Mutating a minibinder against an archaeal DUF357 protein

The target was a DUF357 domain-containing protein from Euryarchaeota: MPAGCGAEIKPPEDKGCQVRRRAEARASPAPCFSQNSSEGKLEADLLSETVKWQKKAQDLYDNISGEDEFLENVSAYIRDCQYFLDRGDLIRAFEAIIWAWAWMEIGLHKGLLRQKA

The starting design was an 80-residue helical minibinder: SGNEGLLITVELMYILLEILKRLFGHTEEQRREFEELEKEADKLMEAIEGGDEDAIDKLMELRAKFREIIYRVAKENAND

Backbone model:
């Protein structure tokens, strides 16, 4: 049973501009979370971000080839993104596109996928 | 390249994590889980930047944790 405690507060996690894990200097195109209790704005920004990465993932997918089963898995994640978008489930839509992107990058890294000329 | 895509994936996971913290966080357990994911993402970034061969394994582990938490959060918020 996990107990909530103050241990999750770790302010020195910021490694500065040379490290990208906190990416504040990268100026993430994400909404940066307007933080003014406007859930509607957060949802709109999430929608915009999801559509942006959906296009980027589709563009990458259109430029790769490789094993059919691997490509079909990527395609399924891309379709899942649209499925969840259609239903207003923005979290699952964005997650699906992250998986599609990650799956393609793993396939490219392992030689299961390759970019077309 | 492949490393650039891995870094981008982690950046998207950070974005998703911040959104999860803002939209969900009804319990201290969920908040702590999100903080732990953030620490794991930090470790993954270090592995990618260091060229570690196990970076993809770490990525797959982190994705599994994200998937489980999102599934649980979505299930808890569904009016089954």
């Amino acid at each position: 049973m996990p107990a909530g405690c103050g241990a999750e507060i770790k302010p020195p996690e910021d490694k500065g501009c040379q490290v990208r894990r906190r990416a504040e200097a990268r100026a993430s195109p994400a909404p940066c979370f307007s933080q003014n209790s406007s859930e509607g704005k957060l949802e709109a920004d999430l929608l915009s971000e999801t559509v942006k990465w959906q296009k980027k993932a589709q563009d990458l997918y259109d430029n790769i080839s490789g094993e059919d089963e691997f490509l079909e898995n990527v395609s399924a994640y891309i379709r899942d993104c649209q499925y969840f978008l259609d239903r207003g489930d923005l979290i699952r839509a964005f997650e699906a596109i992250i998986w599609a992107w990650a799956w393609m990058e793993i396939g490219l890294h392992k030689g299961l996928l390759r970019q077309k000329a | 390249s492949g490393n650039e895509g891995l870094l981008i994936t982690v950046e998207l996971m950070y974005i998703l994590l911040e959104i999860l913290k803002r939209l969900f966080g009804h319990t201290e357990e969920q908040r702590r889980e999100f903080e732990e994911l953030e620490k794991e993402a930090d470790k993954l970034m270090e592995a990618i930047e260091g060229g570690d061969e196990d970076a993809i394994d770490k990525l797959m582990e982190l994705r599994a944790k994200f998937r489980e938490i999102i599934y649980r959060v979505a299930k808890e918020n569904a009016n089954d």

The site was a largely helical, hydrophobic surface. The binder's first helix lay over target Trp53, Phe94, Ile98 and Trp101, running on toward Phe33, Leu42 and Leu46. Its third helix met target Ile91, Glu95, Trp99 and Ile106. No experimental data stand behind these structures or binding outcomes; all are predictions. Each step mutated the best design so far, which we will call the template.

We began with L16Y+L59F+R67N, and predicted binding suffered badly. Binder Leu16 had sat among target Ile91, Phe94 and Ile98, Leu59 against Ile106, and Arg67 just within reach of Glu95 and Trp99. The variant could not be placed reliably. Larger rings may have crowded the two leucine sites.

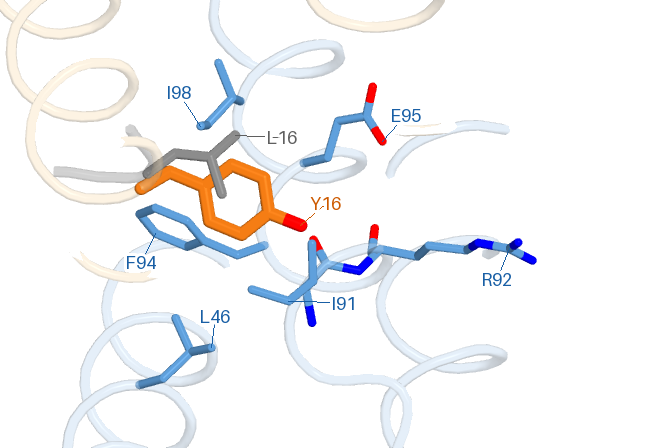
L16Y near target Ile91, Phe94 and Ile98, with the old side chain gray, the new one orange and target residues blue. Here and below, any dashes link polar atoms that lie close in one sampled model; only those that persist from model to model count as bonds in the text.

Setting Y14W+L20I against the template, the predicted advantage went to the template. Binder Tyr14 had no lasting contact, while Leu20 touched target Ile91. No dependable pose emerged, so we can only guess whether the larger ring or the differently branched isoleucine was the trouble.

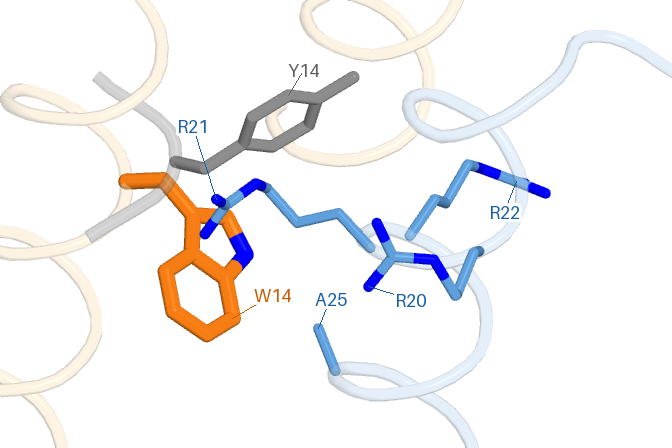
Y14W with target Arg20, Arg21, Arg22 and Ala25.

G5M+Y71W+A78E greatly strengthened predicted binding. Binder Gly5 had only grazed target Trp101 and Glu105, whereas Met5 reached His109. Tyr71 had held nothing steadily, but Trp71 lay against target Arg92 and hydrogen-bonded to Glu95, a pairing that suits indole's broad face and NH donor. Glu78, replacing an unengaged alanine, just reached Arg92.

The binder also shifted. Its Leu7 and Ile8 gained backbone hydrogen bonds to target Glu105, and Leu6 met Ile106, while Met13 left Trp99. We cannot divide the credit among the mutations, and all three entered the template.

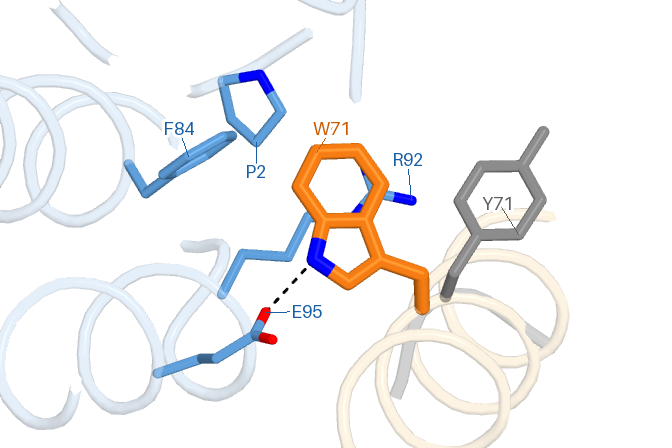
Y71W with target Phe84, Arg92 and Glu95.

L7Q+E76M is worth a look, because it sharply impaired predicted binding. Binder position 76 had no stable contact either way, but Gln7 lost the backbone bond from Leu7 to target Glu105. As the pose moved, Ile8 lost its bond too, and Met5 slid from target His109 to Glu105. Perhaps leucine had helped position this stretch of backbone.

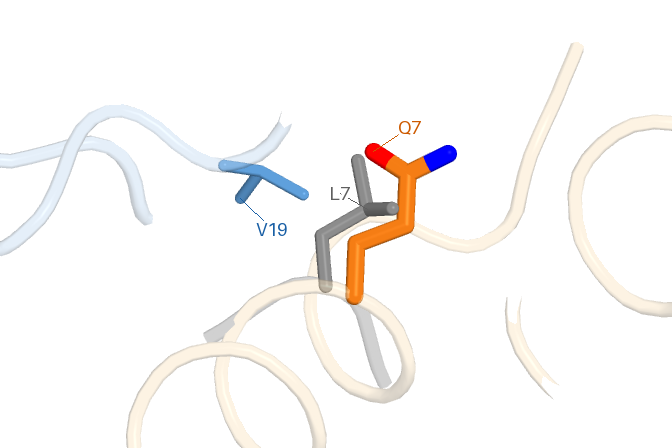
L7Q with target Val19.

With I19K+W71L+D80Y, predicted binding suffered heavily, and the model found no convincing pose. Binder Ile19 had rested on target Leu46, an awkward neighbor for a charge. Leucine at 71 could not supply the tryptophan's hydrogen bond to target Glu95. Binder Asp80 had been outside the interface.

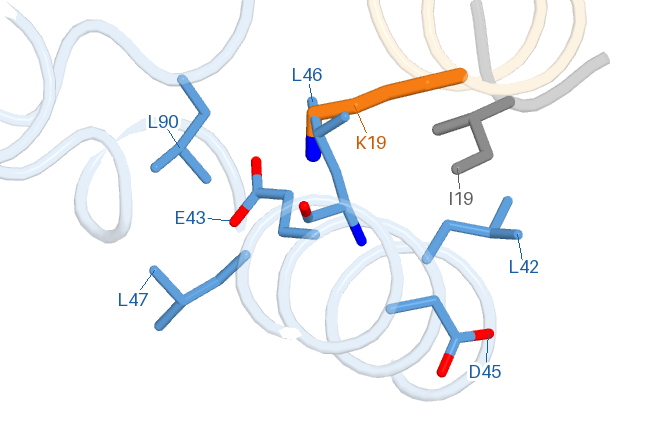
I19K with target Leu42, Glu43, Asp45 and Leu46.

Between I8Y+R67Y+N77D and the template, the prediction strongly favored the template. Binder Ile8 had nestled against target Trp53, Trp101 and Glu105, where tyrosine may be too long. Arg67 had only brushed target Glu95, and Asn77 had no regular partner. The variant's placement was too uncertain to test that explanation.

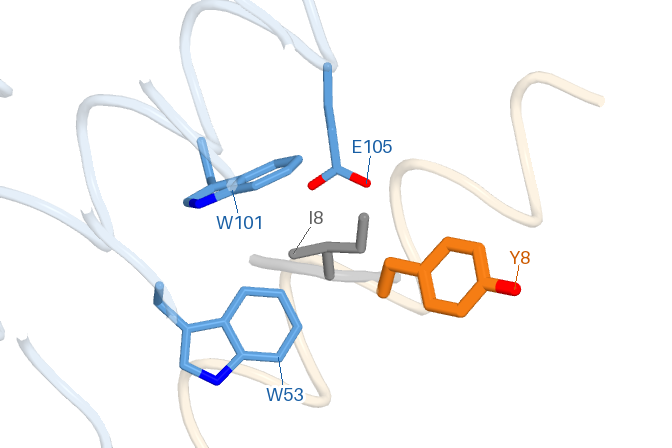
I8Y with target Trp53, Trp101 and Glu105.

I56Q+W71F greatly weakened predicted binding and left the pose unresolved. Glutamine put a polar group where binder Ile56 had met target Ile106. Phenylalanine kept an aromatic ring at 71, but without the NH that bonded to target Glu95. Either change could have been costly.

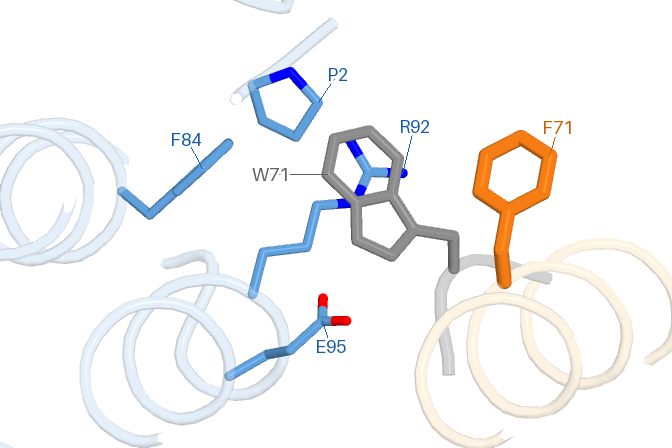
W71F with target Phe84, Arg92 and Glu95.

Now consider R67M+A74M, which severely impaired predicted binding. Binder Met74 touched target Ile91 and Arg92, as alanine had. Met67 skimmed Glu95, as arginine had, and also Trp99. These contacts do not explain the loss. The pose did move, so extra bulk at 74 or the missing charge at 67 may have mattered.

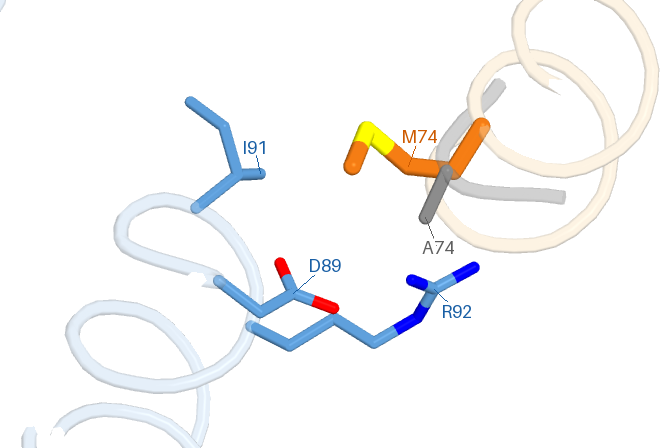
A74M with target Asp89, Ile91 and Arg92.

As for L7M+L12M+R67H, predicted binding fell steeply, with no trustworthy pose. Binder Leu12 had been enclosed by target Trp53, Phe94, Ile98 and Trp101, and flexible methionine may fill that space less well. The step also disturbed Leu7, whose backbone bonded to target Glu105, and shortened Arg67 near Glu95.

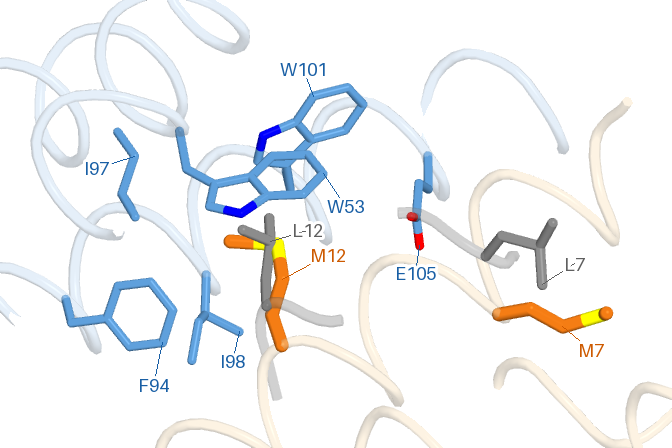
L12M and L7M with target Trp53, Phe94, Ile98, Trp101 and Glu105.

M5A+I15S against the template gave the template a large predicted advantage. Binder Ile15 had leaned on target Glu49 and Phe94, while the small, polar serine hardly reached Phe94. Ala5 touched target Glu105 in place of His109. In the shifted pose, binder Met13 and Met60 found target Trp99 and Trp103, but the backbone bonds from Leu7 and Ile8 to Glu105 disappeared. Trimming both side chains apparently unseated the first helix.

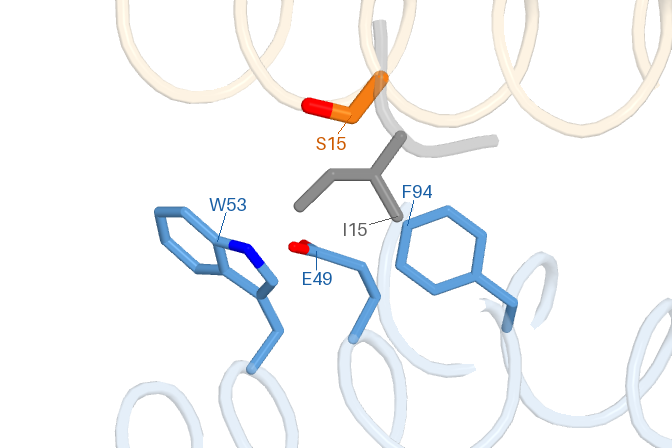
I15S with target Glu49, Trp53 and Phe94.

I19K+H26F weakened predicted binding a great deal, and no credible pose was found. Binder His26 had been a loop residue without a consistent contact. Lysine again replaced the isoleucine beside target Leu46. Two poor results with different companions cast suspicion on a charge at 19, despite the acidic target residues nearby.

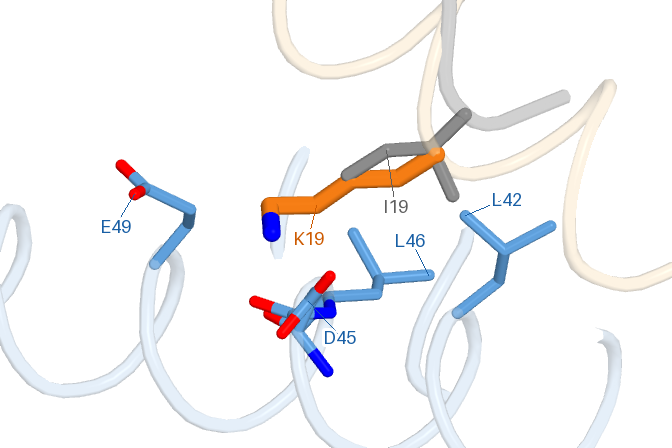
I19K with target Leu42, Asp45, Leu46 and Glu49.

L16V+R63E deserves attention, because it markedly impaired predicted binding. Binder Leu16 had contacted target Phe94 and Ile98, and valine is shorter and less comfortable in a helix. Arg63 had lain along target Trp99 and hydrogen-bonded to Tyr77. Arginine suits an aromatic face in a way glutamate does not, though without a reliable pose this remains an inference.

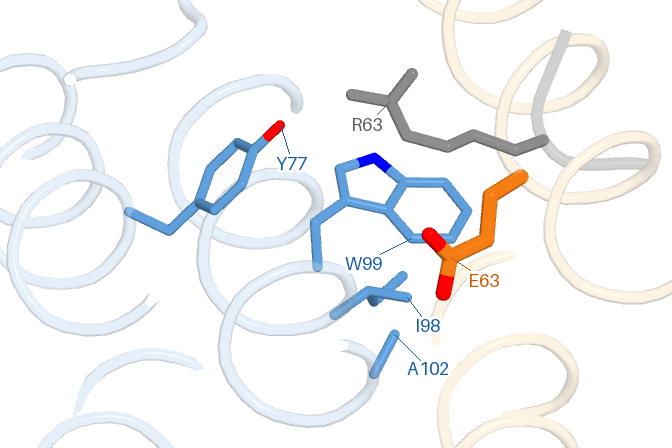
R63E with target Tyr77, Ile98, Trp99 and Ala102.

On the matter of T9V+L23R, predicted binding suffered greatly, and placement was again uncertain. Binder Thr9 had hydrogen-bonded to target Glu105 and the backbone of Ala102. Valine has much the same shape but lacks the hydroxyl. Meanwhile, arginine brought a long, charged chain to where binder Leu23 had touched target Glu39, Leu42 and Glu43.

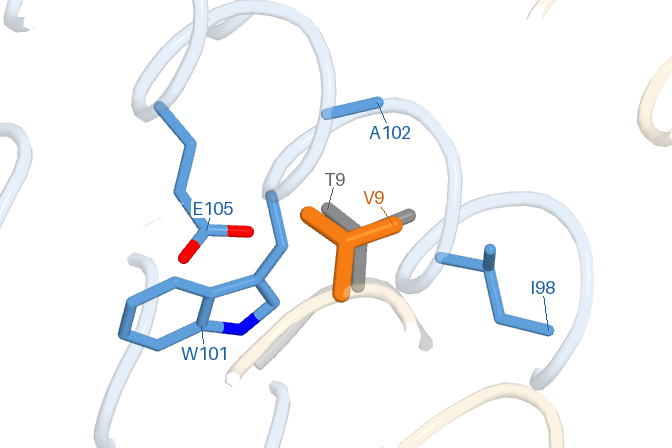
T9V with target Trp101, Ala102 and Glu105.

Comparing I19F+F24P with the template, the predicted advantage went to the variant. Where binder Ile19 had touched target Leu46, Phe19 spread across Phe33, Leu42, Glu43, Leu46 and Ile91. Pro24 gave up the old phenylalanine's contact with target Ile91 and only grazed Glu39. As the pose adjusted, binder Met13 regained target Trp99, Leu16 met Glu95, and Arg67 formed a salt bridge with Glu95. The ring at 19 plausibly filled a hydrophobic hollow, although proline may have contributed. Both mutations joined the template.

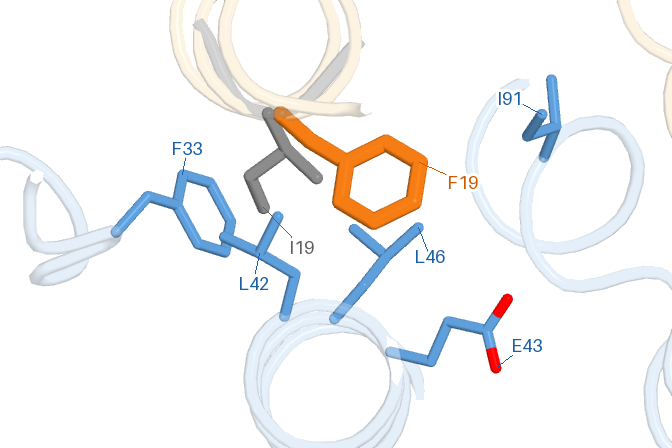
I19F with target Phe33, Leu42, Glu43, Leu46 and Ile91.

E49Q+W71D considerably weakened predicted binding. Binder position 49, on the second helix, stayed clear of the target. Asp71 made a salt bridge with target Arg92, but gave up the tryptophan's contact with Phe84 and hydrogen bond to Glu95. The pose shifted, separating binder Leu7 from target Glu105, Phe19 from Ile91 and Phe66 from Ile98. A charge pair seems to have been a poor substitute for the indole.

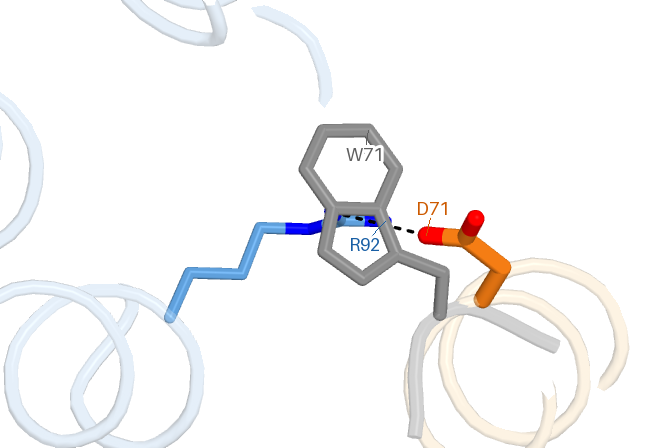
W71D with target Arg92.

Take E4L+L12I+L23A, which greatly impaired predicted binding and yielded no secure pose. Binder Glu4 had no fixed partner, and alanine shortened Leu23 beside target Glu39. Leu12 had fitted among target Trp53, Phe94, Ile97, Ile98 and Trp101. As with methionine earlier, a side chain of similar size may have had the wrong shape.

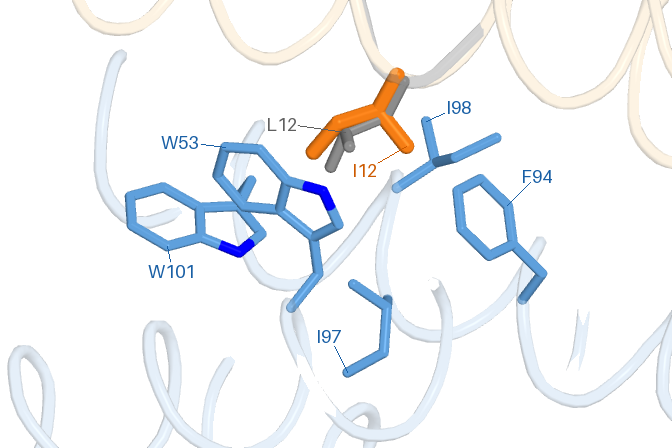
L12I with target Trp53, Phe94, Ile97, Ile98 and Trp101.

With M5T+Y14E, predicted binding was essentially unaffected. Binder Thr5 kept the contact with target His109, and Glu14 lightly touched target Arg22, where tyrosine had made no stable contact. In a shifted pose, binder Phe19 traded target Ile91 for Asp45 and Glu49. Methionine at 5 thus seemed replaceable, but the template stayed as it was.

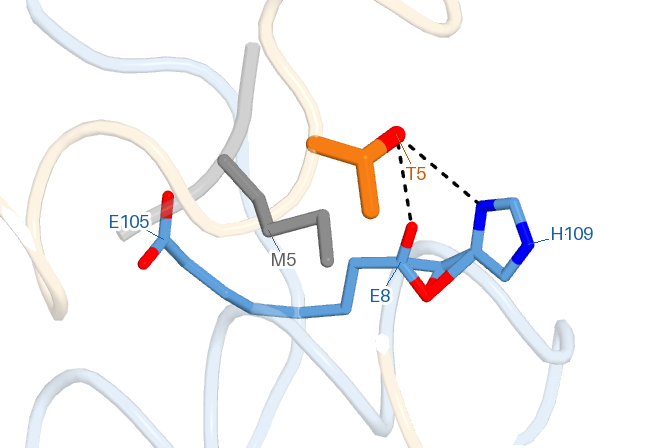
M5T with target Glu105 and His109.

The best design overall carried G5M+I19F+F24P+Y71W+A78E. It had a confidently modelled interface and was predicted to bind far better than the start: SGNEMLLITVELMYILLEFLKRLPGHTEEQRREFEELEKEADKLMEAIEGGDEDAIDKLMELRAKFREIIWRVAKENEND

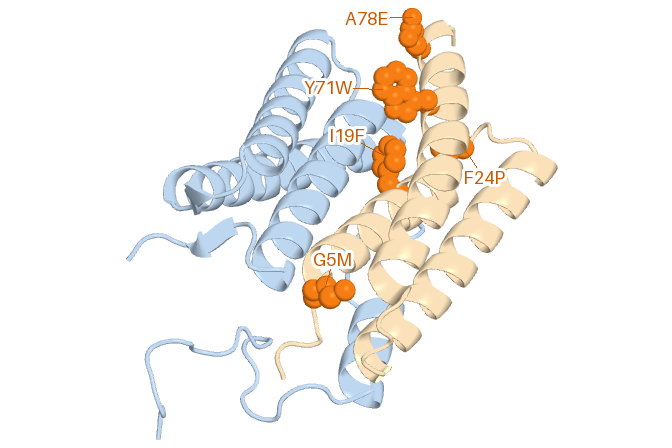
The final complex, with the target pale blue, the binder pale orange and side chains that differ from the start as orange spheres.

So what does this target want? The predictions favor a hydrophobic stripe on the binder's first helix: Ile8 against target Trp53 and Trp101, Leu12 and Leu16 against Phe94 and Ile98, Ile15 against Phe94, and an aromatic ring at 19 among Phe33, Leu42, Leu46 and Ile91. At the start of that helix, they favor backbone hydrogen bonds to target Glu105, with a hydroxyl at binder position 9.

On the third helix, they favor Ile56 against target Ile106, Arg63 by Tyr77 and Trp99, Arg67 paired with Glu95, and Trp71 spanning Phe84, Arg92 and Glu95. A small residue at 74 fits beside target Ile91 and Arg92. Binder Glu78 pairs with Arg92 too, though it sits near the like charge of target Asp89.

The predictions argue against charged or polar residues in the hydrophobic stripe, against reshaping Leu12 or Leu16, and against replacing Leu7 or Trp71. Because every step combined mutations, these remain inferences about individual positions.